# Reading a nanobody interface on a streptococcal EutP/PduV protein

An exposed isoleucine on a helix marks this site on a EutP/PduV family microcompartment system protein from Streptococcus. Charged side chains and the edge of a β-strand lie nearby. All structures and binding outcomes described here are computational predictions, not measurements.

Target: MRKRLLLIGPSDEENIKLLYFLENNTSLHIRPSIMYYDKTILFPSTYLRSPWMKKHLIAMQQNANCVLMLASCKSQRGIYSPNFAKAFRVPSIGVILYDETQLEERVSDCKMELINAGVDEIVELNLKNSVECNRFLQKIRLDDKEGSS

Starting nanobody: EVQLVESGGGVVQPGGSLRLSCAASGFTISTNDMYWYRQAAGIERELIASIFTDGRTWYVDSVKGRFTISRDNSENTMYLQMNSLRAEDTGLYYCAKVAPGGVIRLIGNDGRDMVWGQGTLVTVSS

Computed backbone of the complex, before any changes:
């Protein structure tokens, strides 16, 4: 059993979309608590807004393979403070889920927030684009249990 | 064909100024987020400045207040105005955009993730 991906973000809707993709399963049981799946740990968005749970997140991430940090298209204010990701001891990947309806201004806001948070890289991902999805899965390398290295 | 060509590098004294240019062909600068990276000897490339399609800019702390990124859409060219140059600013300066299917890397170089120019050398020494 390999370490899981730790998924955080300010929007449960977007977090769940990415979760279903990562687990290749839309029938997962979602609770308003920290949930452990086959490949993913889902951190509830409401916990991300709590200072106590942010401390808990910092303790948790060192046992993950990497942290996937979603930026929200629904909020004008960022949720991640500057240098937030620099507290992590594992790689951090900022993720922006996009489609043809996204405003360019909102996407730019997400990029600036993730850059300021200090993530290692930023992925813009359209979940309907199979080439982008395949490249993303290869980058994170935790969705394949055949032991790909 | 998509190309980026940097120019404007040179030798300058500490405290001096340079303006770098990044001429783009094969795509429209105004519809792409554009980036400047710098690479000192023995170090991976680092992201130092960005200009987004909506015109907003971002700078790494070490250059904030000294460097200004801008673009001229009529000339399809991006610029980096570098003021108050310091010895630690010495390095190769690259302009870049995200390649199709690529990702933004804040540190390092993945040849598949970005479209790069060839770089322009800036040397700050007395």
């Amino acid at each position: 059993m390999r370490k899981r991906l730790l998924l955080i973000g300010p929007s449960d809707e977007e977090n769940i979309k990415l979760l279903y993709f990562l687990e290749n399963n839309t029938s997962l049981h979602i609770r308003p608590s920290i949930m452990y799946y086959d490949k993913t740990i889902l951190f509830p968005s409401t916990y991300l807004r709590s200072p106590w749970m942010k401390k808990h997140l910092i303790a948790m991430q060192q046992n993950a393979n990497c942290v996937l940090m979603l930026a929200s298209c629904k909020s004008q204010r960022g949720i991640y403070s500057p240098n937030f990701a620099k507290a992590f001891r594992v790689p951090s990947i900022g993720v922006i889920l996009y489609d043809e309806t996204q405003l360019e201004e909102r996407v730019s806001d997400c990029k600036m927030e993730l850059i300021n948070a200090g993530v290692d890289e930023i992925v813009e991902l359209n979940l309907k684009n199979s080439v982008e999805c395949n490249r993303f899965l290869q980058k994170i390398r935790l969705d394949d249990k055949e032991g790909s290295s | 064909e998509v190309q980026l060509v940097e120019s404007g590098g040179g030798v300058v004294q500490p405290g001096g100024s340079l303006r770098l240019s990044c001429a783009a062909s094969g795509f429209t600068i105004s519809t792409n987020d554009m980036y400047w990276y710098r690479q000192a000897a023995g170090i991976e490339r680092e992201l130092i400045a960005s200009i987004f399609t909506d015109g907003r800019t971002w700078y790494v702390d070490s250059v904030k207040g000294r460097f200004t990124i801008s673009r001229d859409n009529s000339e399809n060219t991006m610029y980096l105005q570098m003021n108050s140059l310091r010895a630690e600013d010495t390095g190769l300066y690259y302009c870049a955009k995200v390649a199709p299917g690529g990702v933004i890397r804040l540190i390092g170089n993945d040849g598949r993730d970005m479209v790069w120019g060839q770089g322009t050398l800036v040397t700050v020494s007395s």

Numbering runs sequentially along each chain, without an antibody scheme. The isoleucine is target I115. The binder's CDR2 loop lies against its helix, while CDR3 forms backbone hydrogen bonds with target D120 and I122. Each candidate is compared with the parent, the best design so far.

## CDR3 along the strand and its surroundings

The first candidate makes the replacement G101Q in CDR3, where the glycine backbone hydrogen-bonds to target R135. Predicted binding is essentially unchanged, so the parent stays. Glutamine rests against R135 instead, apparently an even trade.

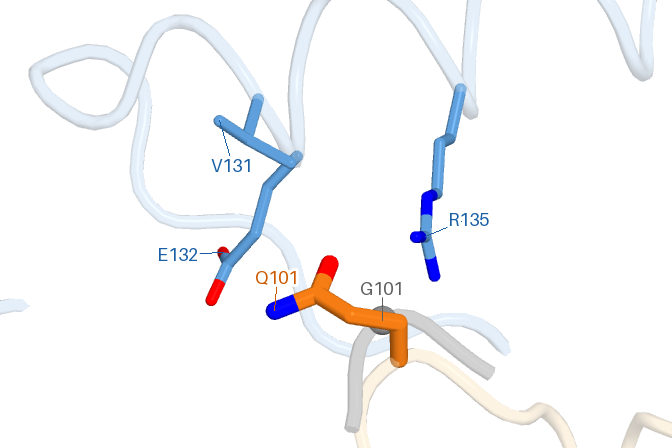
G101Q near target V131, E132 and R135, with the old side chain gray, the new one orange and target residues blue. Throughout, dashed lines are the polar contacts of just the one model drawn; only those that persist from model to model count as bonds in the text.

Binder I107 only grazes target D120, and I107E puts an acid there. This leaves predicted binding about the same and is not kept. The glutamate forms a salt bridge with target K86, whose benefit may be offset by the nearby negative charge of D120.

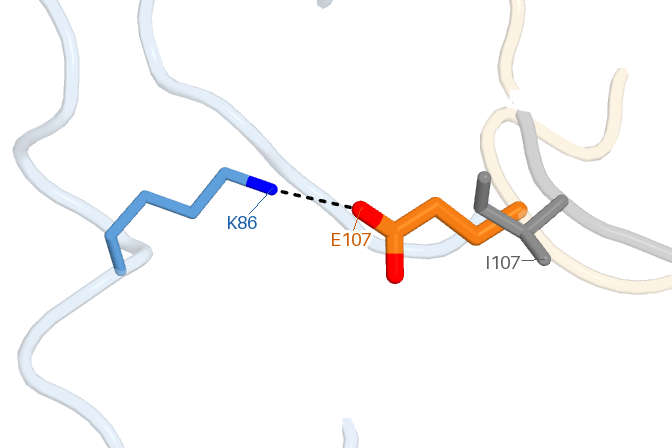
I107E shown with target K86.

The next candidate combines R105K and I107R. In the parent, binder R105 forms a salt bridge with target E121 near the like charge of target K139, while I107 makes little contact. Predicted binding is improved, and both replacements carry forward. Binder K105 lies against E121, and R107 forms a salt bridge with target D120. Matching that acid is a plausible gain, though neither replacement is tested alone.

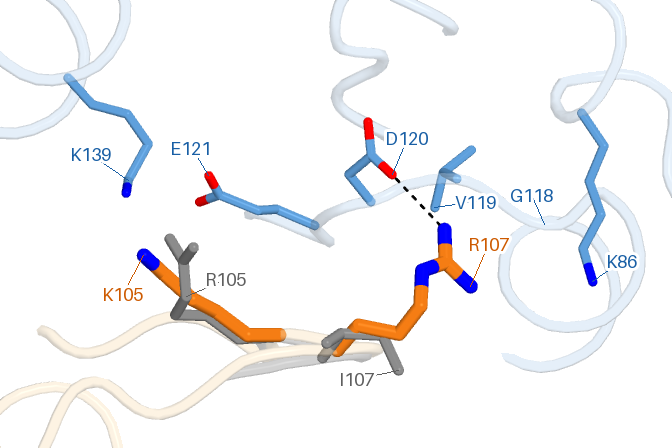
R105K and I107R with target residues including D120, E121 and K139.

V103S replaces a CDR3 valine that rests on target E121, V123 and K139. The result is improved predicted binding and a new parent. Serine still touches V123 and adds hydrogen bonds to E121 and K139. A small hydroxyl group probably suits these charged neighbors better than a hydrocarbon does.

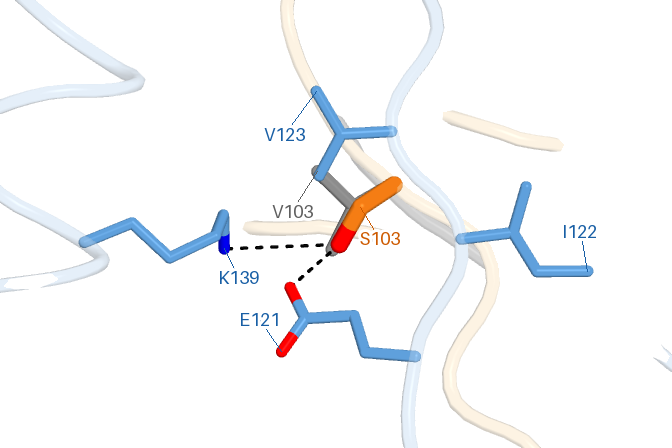
V103S beside target E121, I122, V123 and K139.

Binder P100 now hydrogen-bonds through its backbone to target R135. With P100L, predicted binding is effectively unchanged, and proline remains. Leucine makes the same backbone bond, suggesting that the side chain matters little here.

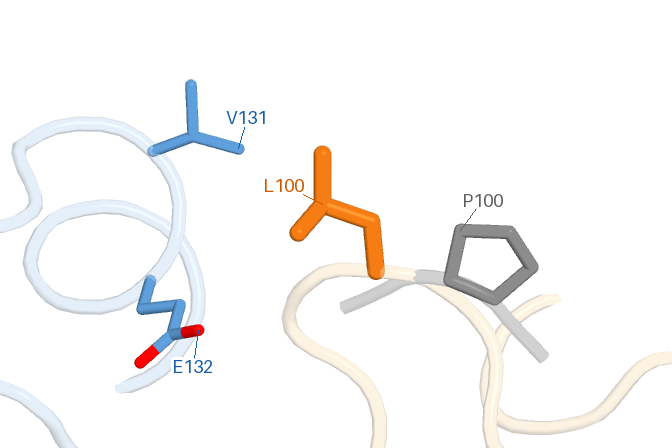
P100L near target V131 and E132.

## The helix face and the loops around it

In CDR1, D33W replaces an aspartate that forms a salt bridge with target K111 but sits near acidic target E124. Predicted binding is reduced, so D33 stays. Tryptophan spreads over target V107, S108 and K111, while binder framework residue L47 loses contact with target I115. The added surface apparently cannot repay the lost charge pair and packing.

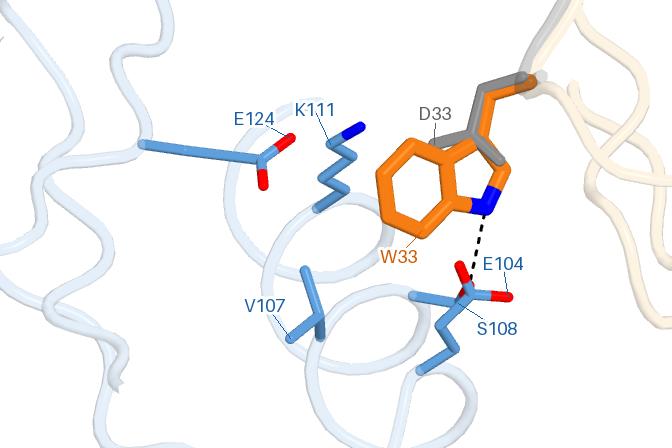
D33W with target E104, V107, S108, K111 and E124.

F52V shrinks a CDR2 side chain that covers target S108, K111 and M112. This candidate has reduced predicted binding and is set aside. Valine touches S108 and M112 but no longer reaches K111. The broad ring probably covers the helix better, since even lysine offers a hydrocarbon stem for packing.

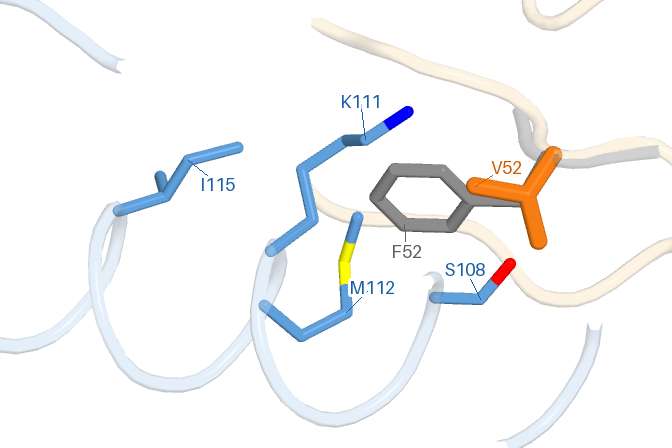
F52V facing target S108, K111, M112 and I115.

F52M changes the same phenylalanine, together with I104R in CDR3. Binder I104 contacts target K111 and I122 and pairs with the I122 backbone. Predicted binding is greatly reduced, and neither replacement is kept. Methionine touches target K111, M112 and I115. Arginine holds on to I122 but loses K111, and binder L47 and L106 both leave I115. A positive charge may fit poorly beside K111 and the nonpolar patch, but the effects of the two replacements cannot be separated.

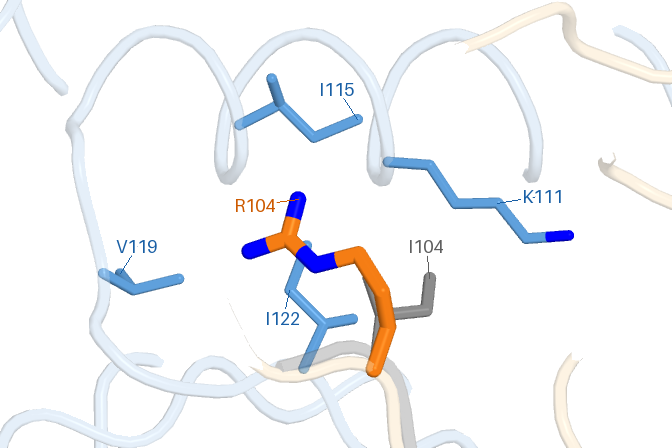
I104R among target K111, I115, V119 and I122.

Another pair, D33I and S50G, replaces the salt-bridge partner of target K111 and a CDR2 serine that brushes target I115. Together they reduce predicted binding, and the parent stands. Isoleucine merely leans on K111, while glycine makes no lasting contact. As with D33W, losing the charge pair is a likely cause, although S50G may contribute.

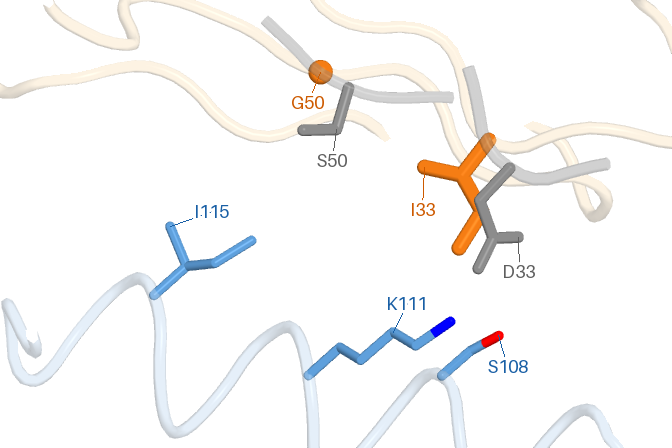
D33I and S50G with target S108, K111 and I115.

D54H alters a CDR2 residue in only marginal contact with target E105 and S108. Predicted binding hardly moves, so aspartate is retained. Histidine settles against E105, and binder R56 exchanges its hydrogen bond to the E105 backbone for a salt bridge with that residue. Binder K105 loses the salt bridge it makes with target E121 in the parent. These gains and losses may cancel.

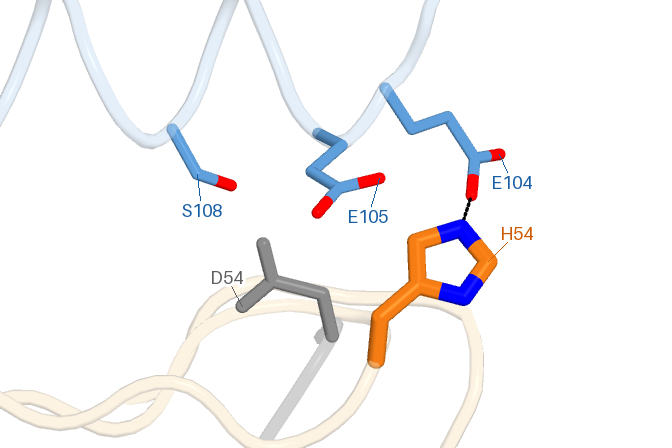
D54H near target E104, E105 and S108.

## CDR3 between strand and helix

S103I replaces the binder serine that hydrogen-bonds to target E121 and K139. Predicted binding is reduced, and serine stays. Isoleucine touches target E121, V123 and K139 without those hydrogen bonds, much as valine does. Both comparisons suggest a preference for a small polar side chain.

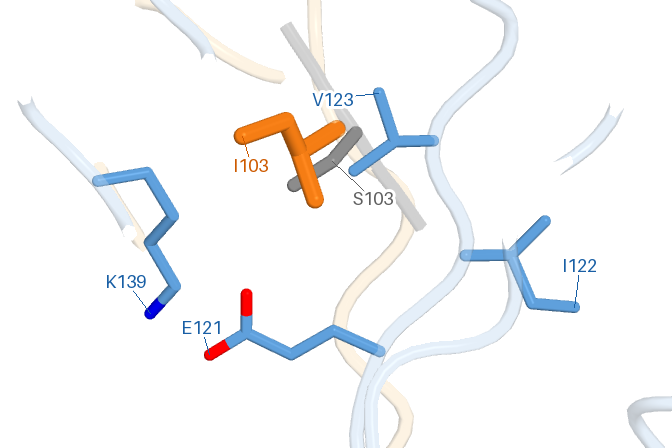
S103I beside target E121, I122, V123 and K139.

Binder L106 nestles among target I115, G118, V119, D120 and I122, with its backbone bonded to that of D120. With L106H, predicted binding is sharply reduced, and the candidate is dropped. Histidine preserves the backbone bond and hydrogen-bonds to the V119 backbone, but loses contact with I122. Neighboring binder residues lose contacts too. A polar ring seems a poor fit for this largely nonpolar spot.

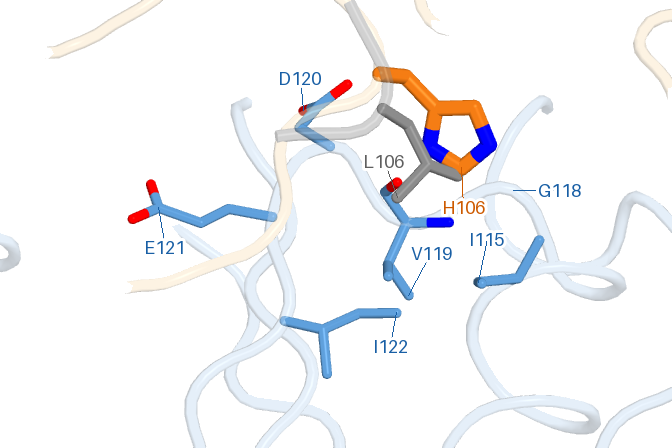
L106H with target I115 and the stretch from G118 to I122.

G101S adds a small side chain to the binder glycine whose backbone bonds to target R135. No appreciable change in predicted binding follows, and glycine remains. Serine preserves the bond. Taken with G101Q, this suggests a tolerant position.

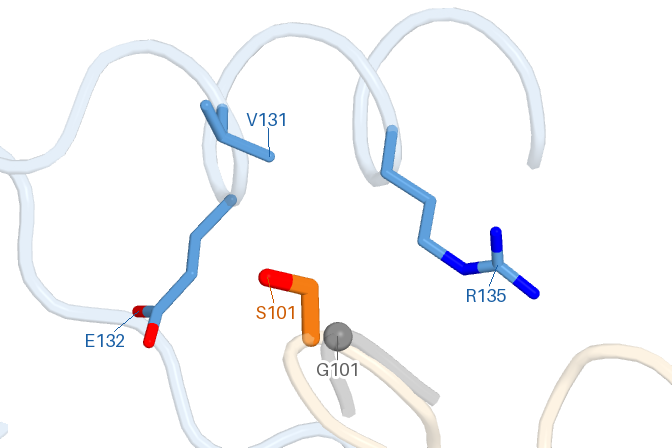
G101S near target V131, E132 and R135.

L106Y puts tyrosine in place of the binder leucine spanning target I115 and I122. Predicted binding is reduced by a wide margin, so leucine stays. Tyrosine touches target I115 and G118 and hydrogen-bonds to the I115 backbone, but loses both the I122 contact and the backbone pairing with target D120. Since histidine also fares poorly, the shape of leucine probably matters more than an added hydrogen bond.

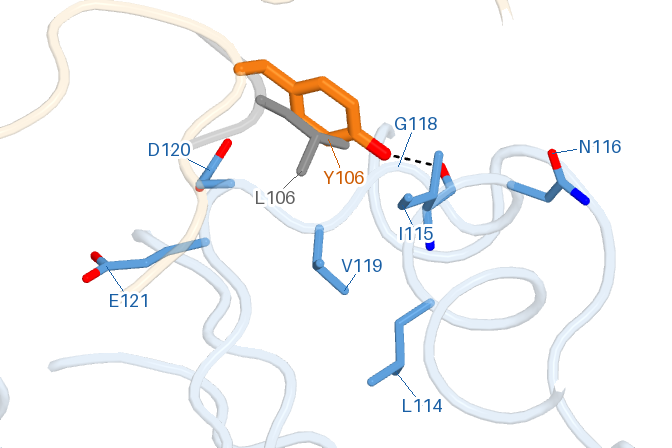
L106Y with target residues including I115, G118, V119 and D120.

I104L moves the branch point of the binder side chain lying against target K111 and I122. Predicted binding is improved, and this candidate becomes the parent. Leucine keeps the packing and backbone bond with I122 and reaches target I115 in place of K111. Binder R107 also gains a hydrogen bond to the backbone of target V119. Leucine likely fills the nonpolar space between helix and strand more snugly.

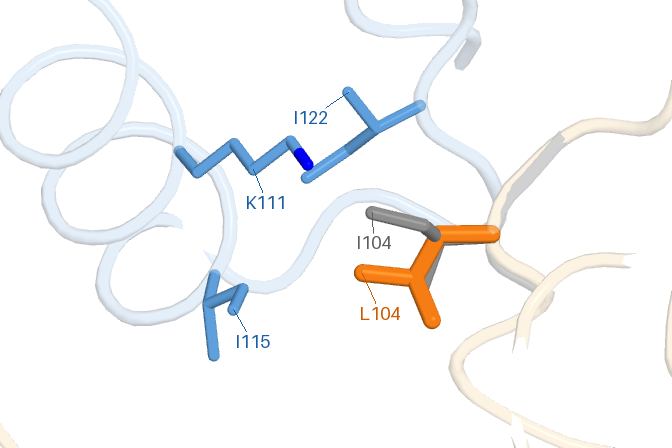
I104L with target K111, I115 and I122.

## The CDR2 rim

T53I replaces a binder threonine that hydrogen-bonds to target E104. Predicted binding is practically unchanged, and threonine is kept. Isoleucine rests against E104 instead, suggesting that the hydrogen bond contributes little, perhaps because water competes for it.

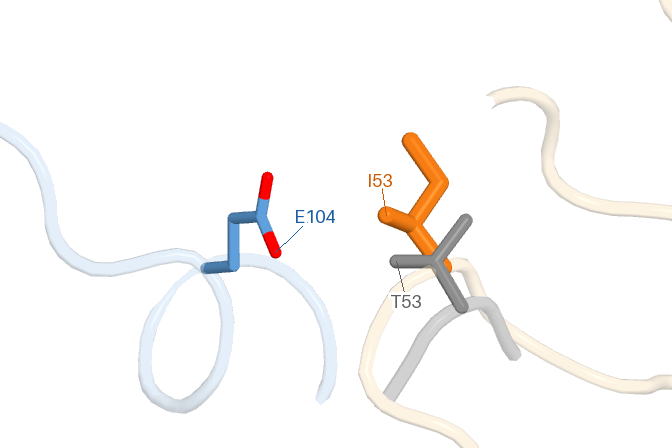
T53I next to target E104.

## The whole interface

The best design carries V103S, I104L, R105K and I107R, and its predicted binding is greatly improved over the starting nanobody. Its interface is modelled with confidence.

Best design: EVQLVESGGGVVQPGGSLRLSCAASGFTISTNDMYWYRQAAGIERELIASIFTDGRTWYVDSVKGRFTISRDNSENTMYLQMNSLRAEDTGLYYCAKVAPGGSLKLRGNDGRDMVWGQGTLVTVSS

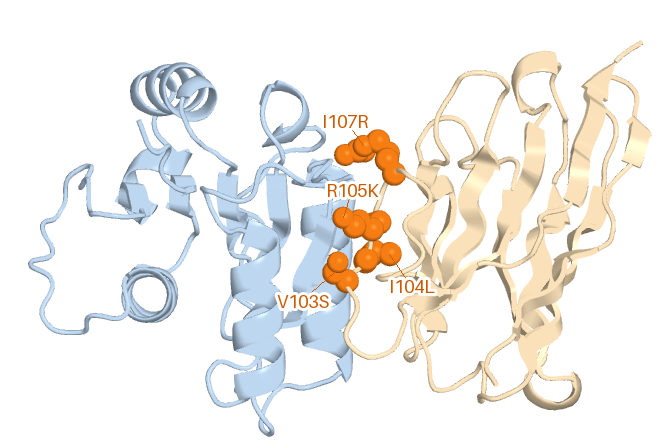
The final complex, with the target pale blue, the binder pale orange and side chains that differ from the start as orange spheres.

The predictions favor a binder that covers target I115 with nonpolar side chains while pairing its CDR3 backbone with target D120 and I122. Leucines at binder positions 104 and 106 do both jobs. Along the helix, the favored residues are a broad aromatic at binder 52 and an acid at 33 facing target K111. Binder L47, R56 and W58 also contact this helix, though no candidate tests them.

Around that core, the predictions favor a small hydrogen-bonding residue at binder 103, with lysine at 105 and arginine at 107, taken together, facing target E121 and D120. Binder positions 53, 54, 100 and 101 tolerate the replacements tried without benefit. The predictions disfavor polar rings at 106, branched hydrocarbons at 103, a short side chain at 52 and loss of the acid at 33. Less certainly, they also disfavor a positive charge at 104.